# Mutating a minibinder against an HxlR family regulator

A lone phenylalanine, set among several arginines, marks the binding site on our target, an HxlR family transcriptional regulator from Micromonospora. The binder is a helical miniprotein of 94 residues. Nothing here is measured: every structure and every outcome is a prediction.

Target sequence: MHWMSPDLVAGACPLSRTLDIIGGKWNAMIIRELLGGPRRFSQIRAGVGPISAKTLTERLRTLRDYDILDRTTAGEHVSYALTRRGQSLRPVLLELWRWGLADQESWGEDADQPGR

Starting binder: MELEEIRAEIFRLQDRIAELKAEAERSGRNDGEQLDILDDLLGAVIFGGDENIAELLERFRERHKARMNREIREAYEETKELIERYNRALREQQ

Co-folded model of the target and the binder:
């Protein structure tokens, strides 16, 4: 079976389905922040970087609609946590990170060699 | 339309809370935790809560009422108003 089969073209490609969830500038970063456990809105915002409250709110609602995360209460605080479906993305994100690290090492060697 | 307008007001308050937090850090004031809680509750109400969020805000008031400076109290009152308006608009949508 190859990834360009007519069955995959006729329906949503599995890769396209994955990218609907983790694609875009912020979604994978938000999921990454939650892999370590529940986080408050302000903690996610700080960990992801310069994201507006509007954008973070919109992405959290999108990820909820995909059943990737949900709201939970920890004591007096409202937090967000990955669902079981969201947790299943851990190996996907790890492989993306491993690829990025290997790619950086290749370019890093080029950048490290201007004086050779 | 009304929910969109309330959301915009909530985002503006969250932007102001971020400014207040930066000012507190520059002044050495210990306001950050109170401001973070308000920011968290504002984000949560838009995410999809109503009564639980209002209850958490009341717990915040009870826990922090003796320690709120003027700017925190103003942010708190605005947060309370916006959460109440958002929850009412949600109920009226049905």
């Amino acid at each position: 079976m190859h990834w360009m089969s007519p069955d995959l073209v006729a329906g949503a490609c599995p890769l396209s389905r994955t990218l609907d969830i983790i694609g875009g500038k912020w979604n994978a970063m938000i999921i990454r922040e939650l892999l370590g456990g529940p986080r408050r809105f302000s903690q996610i915002r700080a960990g992801v970087g310069p994201i507006s409250a509007k954008t973070l709110t919109e992405r959290l609602r999108t990820l909820r609609d995909y059943d990737i995360l949900d709201r939970t209460t920890a004591g007096e605080h409202v937090s967000y946590a990955l669902t079981r479906r969201g947790q299943s993305l851990r190996p996907v994100l790890l492989e993306l990170w491993r690829w990025g690290l290997a790619d950086q090492e290749s370019w890093g060697e080029d950048a490290d060699q201007p004086g050779r | 339309m009304e929910l969109e307008e309330i959301r915009a007001e909530i985002f503006r308050l969250q932007d102001r809370i971020a400014e207040l937090k930066a000012e507190a850090e520059r002044s050495g004031r210990n306001d950050g935790e109170q401001l973070d809680i308000l920011d968290d509750l504002l984000g949560a109400v838009i995410f999809g809560g109503d009564e639980n969020i209002a209850e958490l805000l009341e717990r915040f008031r009870e826990r922090h009422k003796a320690r709120m400076n003027r700017e925190i109290r103003e942010a708190y009152e605005e947060t309370k108003e916006l959460i109440e308006r958002y929850n009412r608009a949600l109920r009226e949508q049905q």

Each round makes one mutation in the template, meaning the best design so far.

## Round 1: F11E

Problem: Binder Phe11, in helix 1, rests against target Ala53, Lys54 and Thr57. Is the F11E variant expected to keep, gain or lose binding?

Solution: It is likely to lose binding, so the template stands. Glu11 touches only Lys54. An opposite charge beside that lysine apparently cannot replace a ring covering the target's helix.

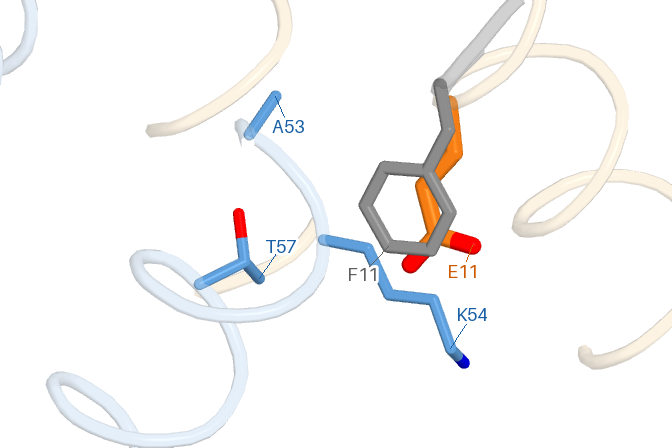
F11E beside target Ala53, Lys54 and Thr57, with the old side chain gray, the new one orange and target residues blue. Throughout, dashed lines are the polar contacts of just the one model drawn; the discussion ignores those that don't recur across predictions.

## Round 2: D40I

Problem: Binder Asp40, in helix 2, forms a salt bridge with target Arg40, touches Phe41, and hydrogen-bonds to the backbone and side chain of Ser42. True or false: D40I changes predicted binding very little.

Solution: False; predicted binding deteriorates sharply, and Asp40 stays. No reliable complex emerges. Isoleucine has neither charge nor side-chain hydrogen bonding, so it probably undoes this polar network.

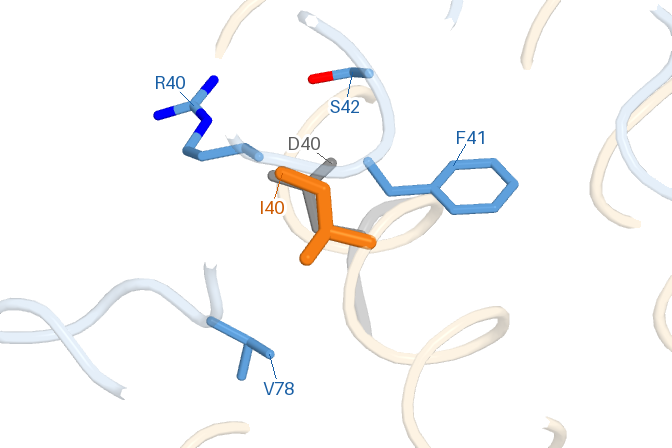
D40I laid onto the template's pose, with target Arg40, Phe41, Ser42 and Val78.

## Round 3: F11R

Problem: Arginine replaces the binder's Phe11 ring, which lies on target Ala53, Lys54 and Thr57. What is the net effect on predicted binding?

Solution: A large net loss, and the template is unchanged. The binder's placement becomes uncertain. Losing the ring may be compounded by bringing a positive charge near target Lys54.

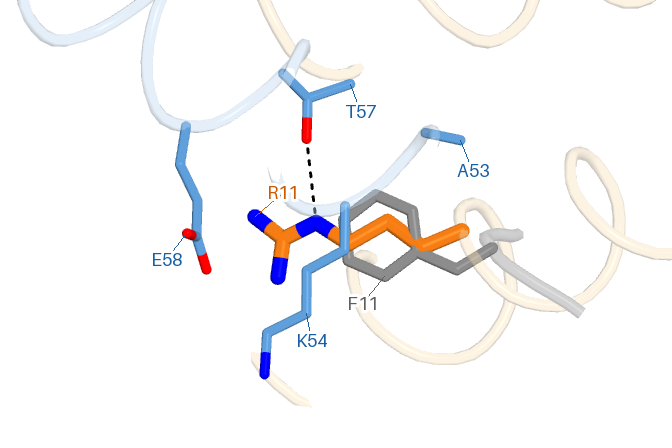
F11R with target Ala53, Lys54, Thr57 and Glu58.

## Round 4: A44M

Problem: Binder Ala44, in helix 2, touches target Val78 and hydrogen-bonds through its backbone to Arg71. Should we expect A44M to keep, gain or lose binding?

Solution: It is likely to lose a great deal, so Ala44 remains. The variant has no dependable pose. Where the backbone comes this close to the target, there is probably too little room for methionine.

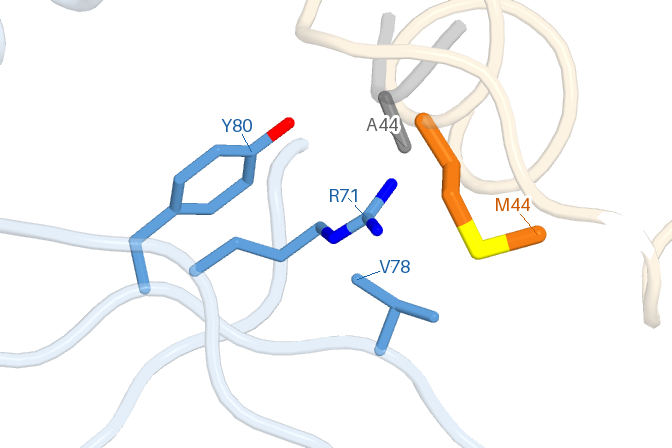
A44M with target Arg71, Val78 and Tyr80.

## Round 5: D40A

Problem: D40A trims to a methyl group the binder aspartate that engages target Arg40, Phe41 and Ser42. True or false: compared with the template, predicted binding hardly changes.

Solution: False; it is predicted to fall steeply, and the mutation is dropped. The bound arrangement is unresolved. Alanine is unlikely to crowd anything, which points to the missing carboxylate as the cause.

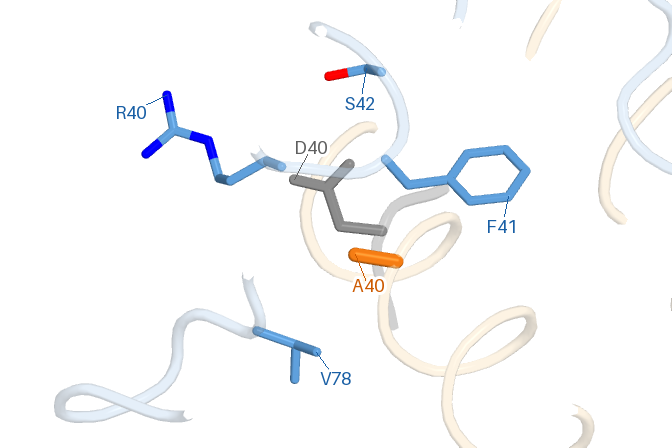
D40A with target Arg40, Phe41, Ser42 and Val78.

## Round 6: F11D

Problem: F11D puts a short acid where binder Phe11 meets target Ala53, Lys54 and Thr57. What is the net effect on modelled binding?

Solution: A net loss, so Phe11 is retained. No trustworthy pose shows the new contacts, but aspartate is presumably too short and polar to cover the same surface.

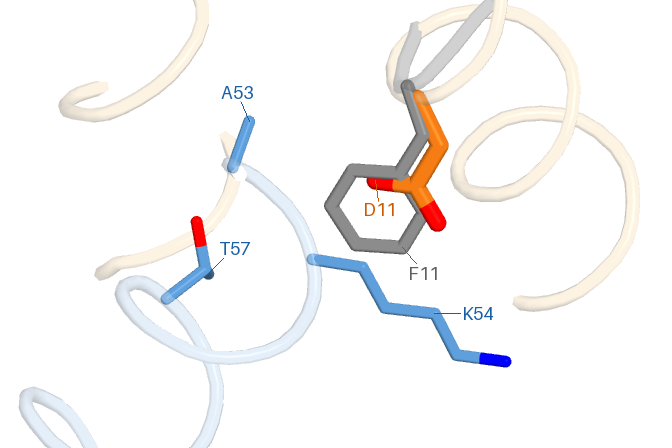
F11D with target Ala53, Lys54 and Thr57.

## Round 7: L56M

Problem: Binder Leu56, in helix 3, leans on target Glu76. Is L56M expected to keep, gain or lose binding?

Solution: It is likely to keep it, and without a clear gain the template retains leucine. Met56 reaches target Thr73, His77 and Val78 as well as Glu76. The wider contact brings no evident benefit, perhaps because holding a flexible side chain still has a cost.

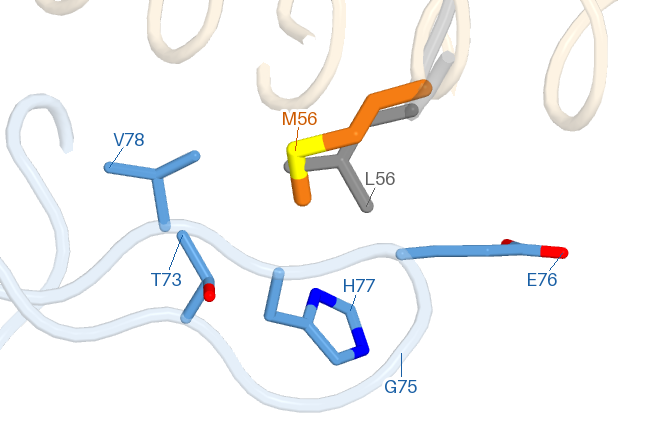
L56M with target Thr73, Gly75, Glu76, His77 and Val78.

## Round 8: F11Q

Problem: Neutral glutamine takes the place of binder Phe11 against target Ala53, Lys54 and Thr57. True or false: F11Q makes little difference to predicted binding.

Solution: False; predicted binding deteriorates, and the template stands. The binder cannot be placed with confidence. Since an uncharged replacement also suffers, the ring's broad nonpolar face seems to be what matters.

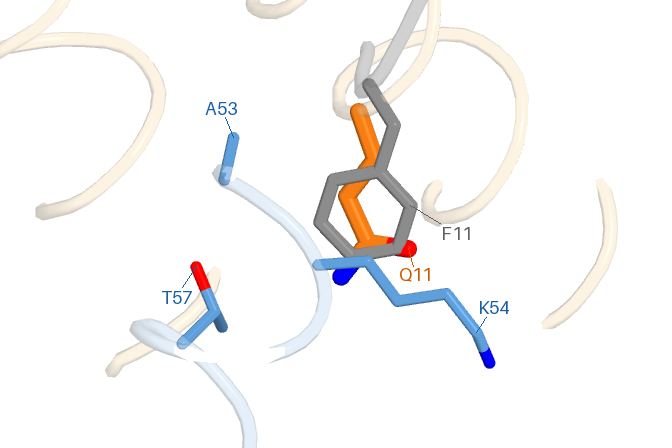
F11Q with target Ala53, Lys54 and Thr57.

## Round 9: D40E

Problem: D40E preserves the binder's negative charge beside target Arg40, Phe41 and Ser42 while adding one methylene group. What is the net effect on predicted binding?

Solution: A large net loss, so aspartate stays. No convincing complex is found. Charge alone appears insufficient: hydrogen bonds depend on distance and angle, and the longer acid may overshoot target Ser42.

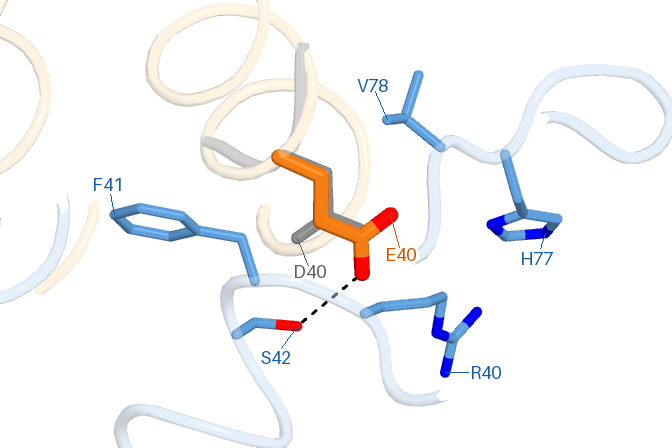
D40E with target Arg40, Phe41, Ser42, His77 and Val78.

## Round 10: R7W

Problem: Binder Arg7, in helix 1, sits near another positive charge, target Arg61. Would you expect R7W to keep, gain or lose binding?

Solution: It is likely to lose binding, and Arg7 remains. Trp7 lies against Arg61 and removes the pairing of like charges. Both changes look helpful, so the contacts do not explain this result.

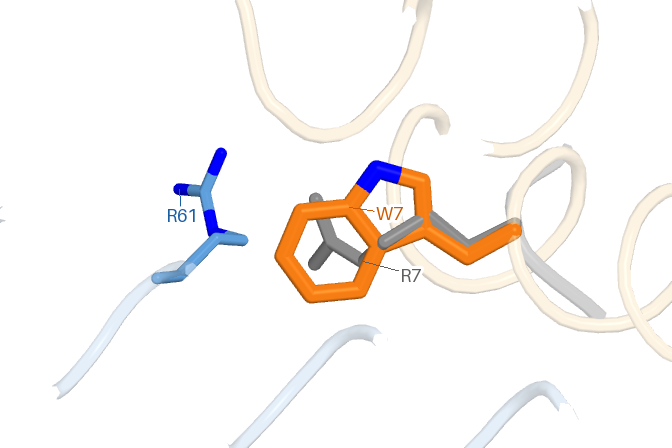
R7W with target Arg61.

## Round 11: D36F

Problem: Binder Asp36, in helix 2, makes a salt bridge with target Arg40 and touches Ser42. True or false: D36F leaves predicted binding much as it is.

Solution: False; predicted binding deteriorates severely, and the mutation is set aside. The pose is uncertain. A bulky nonpolar ring may fit poorly in this polar spot, though the round cannot separate added bulk from lost charge.

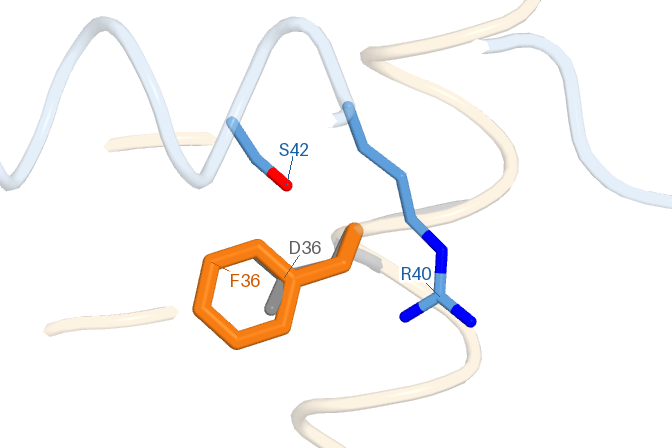
D36F with target Arg40 and Ser42.

## Round 12: D40K

Problem: D40K reverses the charge of binder Asp40, the partner of target Arg40, Phe41 and Ser42. What is the net effect on computed binding?

Solution: A large net loss, with no reliable pose, and the template holds. Lysine would probably repel Arg40. Like the other replacements here, it cannot put a carboxylate where aspartate does.

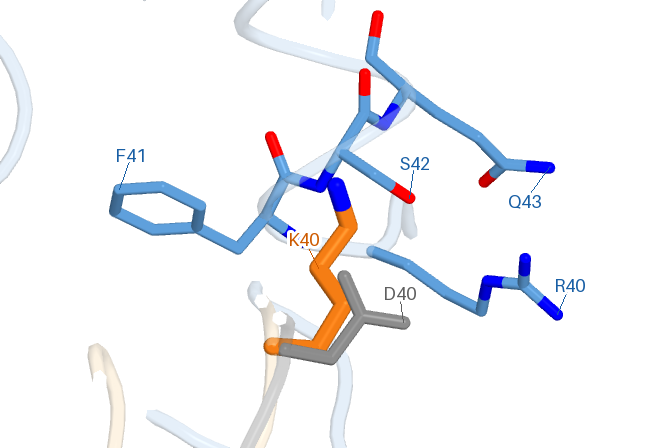
D40K laid onto the template's pose, with target Arg40, Phe41, Ser42 and Gln43.

## Round 13: D39S

Problem: Binder Asp39, in helix 2, contacts target Phe41 and forms a salt bridge with Arg45. Is D39S expected to keep, gain or lose binding?

Solution: It is likely to gain binding, and D39S enters the template. Ser39 only grazes Phe41, but contacts shift elsewhere. Binder Asp15 now pairs with target Arg45, binder Gln14 meets Phe41, and binder Glu51 makes a backbone hydrogen bond to target Arg71, while binder Leu56 leaves target Glu76. The smaller side chain may let the binder settle differently, so a salt bridge is best judged along with its surroundings.

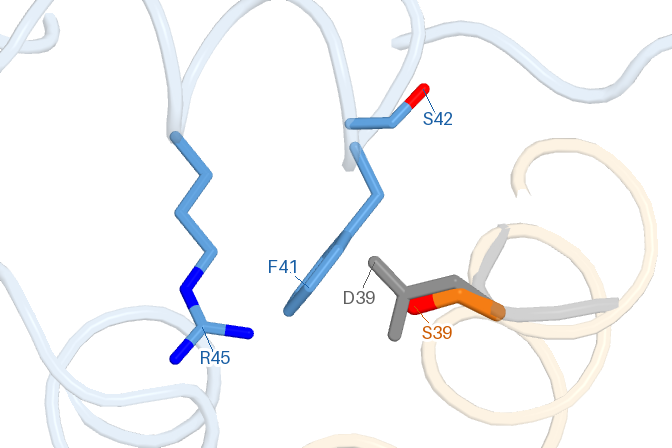
D39S with target Phe41, Ser42 and Arg45.

## Round 14: F47R

Problem: Binder Phe47, in helix 2, nestles among target Leu60, Arg61, Arg64, Leu69, Asp70, Arg71 and Tyr80, with a backbone hydrogen bond to Arg64. True or false: adding F47R to the D39S template changes predicted binding very little.

Solution: False; predicted binding drops greatly, so Phe47 stays. The variant finds no well-defined position. A pocket lined by leucines, a tyrosine and arginines probably welcomes a neutral ring and resists another positive charge.

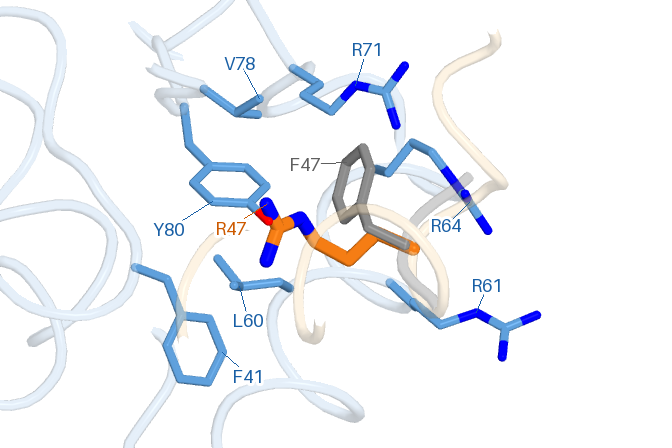
F47R laid onto the template's pose, with target residues including Leu60, Arg61, Arg64, Arg71 and Tyr80.

## Round 15: G43A

Problem: Binder Gly43, in helix 2, makes only glancing contact with target Phe41 and Tyr80. What is the net effect on predicted binding when the template acquires G43A?

Solution: A net gain, and G43A is carried forward. Ala43 sits against Phe41, while binder Asp36 loses its salt bridge to target Arg40. The added methyl plausibly fills a small gap, and alanine also favors a helix more than glycine does.

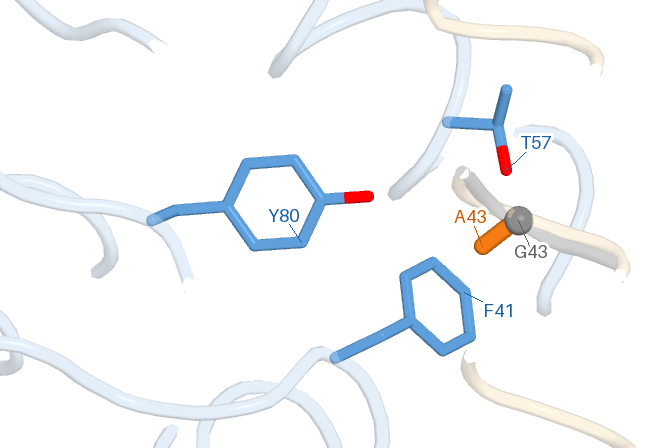
G43A with target Phe41, Thr57 and Tyr80.

## Round 16: F11R

Problem: In the D39S/G43A template, binder Phe11 still covers target Ala53, Lys54 and Thr57. In this setting, is F11R expected to keep, gain or lose binding?

Solution: It is likely to lose heavily, and the template is kept. Again no credible pose appears. The gains in helix 2 seem unable to offset trading this ring for a positive charge.

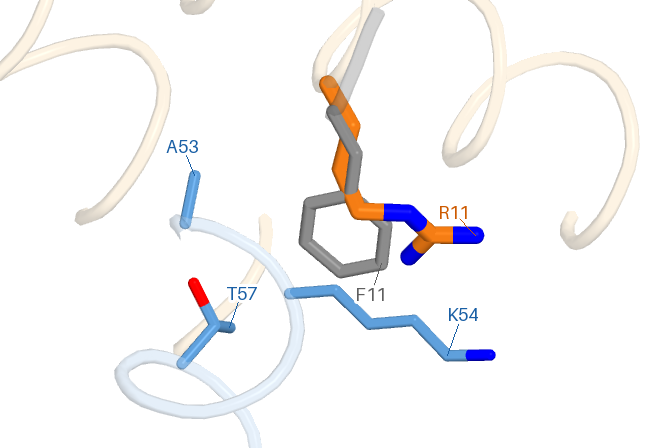
F11R with target Ala53, Lys54 and Thr57.

## The D39S/G43A design

The best design overall is D39S/G43A. It is predicted to bind far better than the starting binder, and its interface is modelled with confidence.

Final binder: MELEEIRAEIFRLQDRIAELKAEAERSGRNDGEQLDILSDLLAAVIFGGDENIAELLERFRERHKARMNREIREAYEETKELIERYNRALREQQ

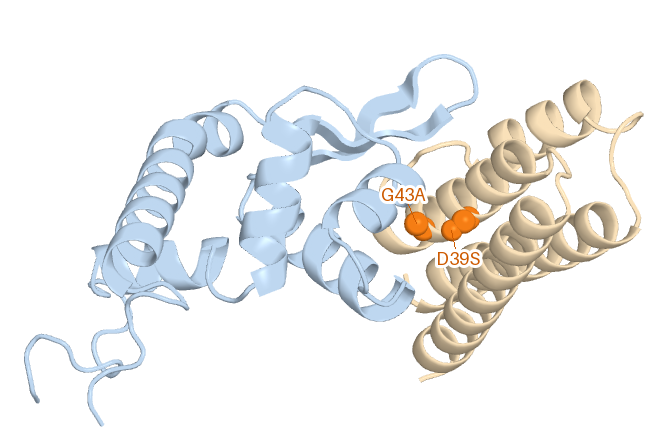
The whole final complex, with the target pale blue, the binder pale orange and the D39S/G43A side chains as orange spheres.

## What this target wants

The predictions favor a short acid and two aromatic rings on the binder. Asp40 engages target Arg40 and Ser42, and even glutamate fails to replace it. Phe11 covers target Ala53, Lys54 and Thr57, where every polar or charged substitute tried does worse. Phe47 fills the pocket around target Leu60 and Tyr80, though arginine is its only tested replacement.

Along binder helix 2, the predictions prefer small side chains: serine at 39, alanine at 43 against target Phe41, and alanine at 44 against target Val78. Around these, binder Asp15, Glu51 and Arg63 form salt bridges with target Arg45, Arg71 and Glu76 respectively, whose individual worth is untested.

The predictions argue against methionine at binder position 44, phenylalanine at 36, tryptophan at 7, and positive charge at 11, 40 or 47. They also caution against judging a side chain by its own contacts: Met56 touches more of the target without improving predicted binding, while Ser39 touches less and improves it.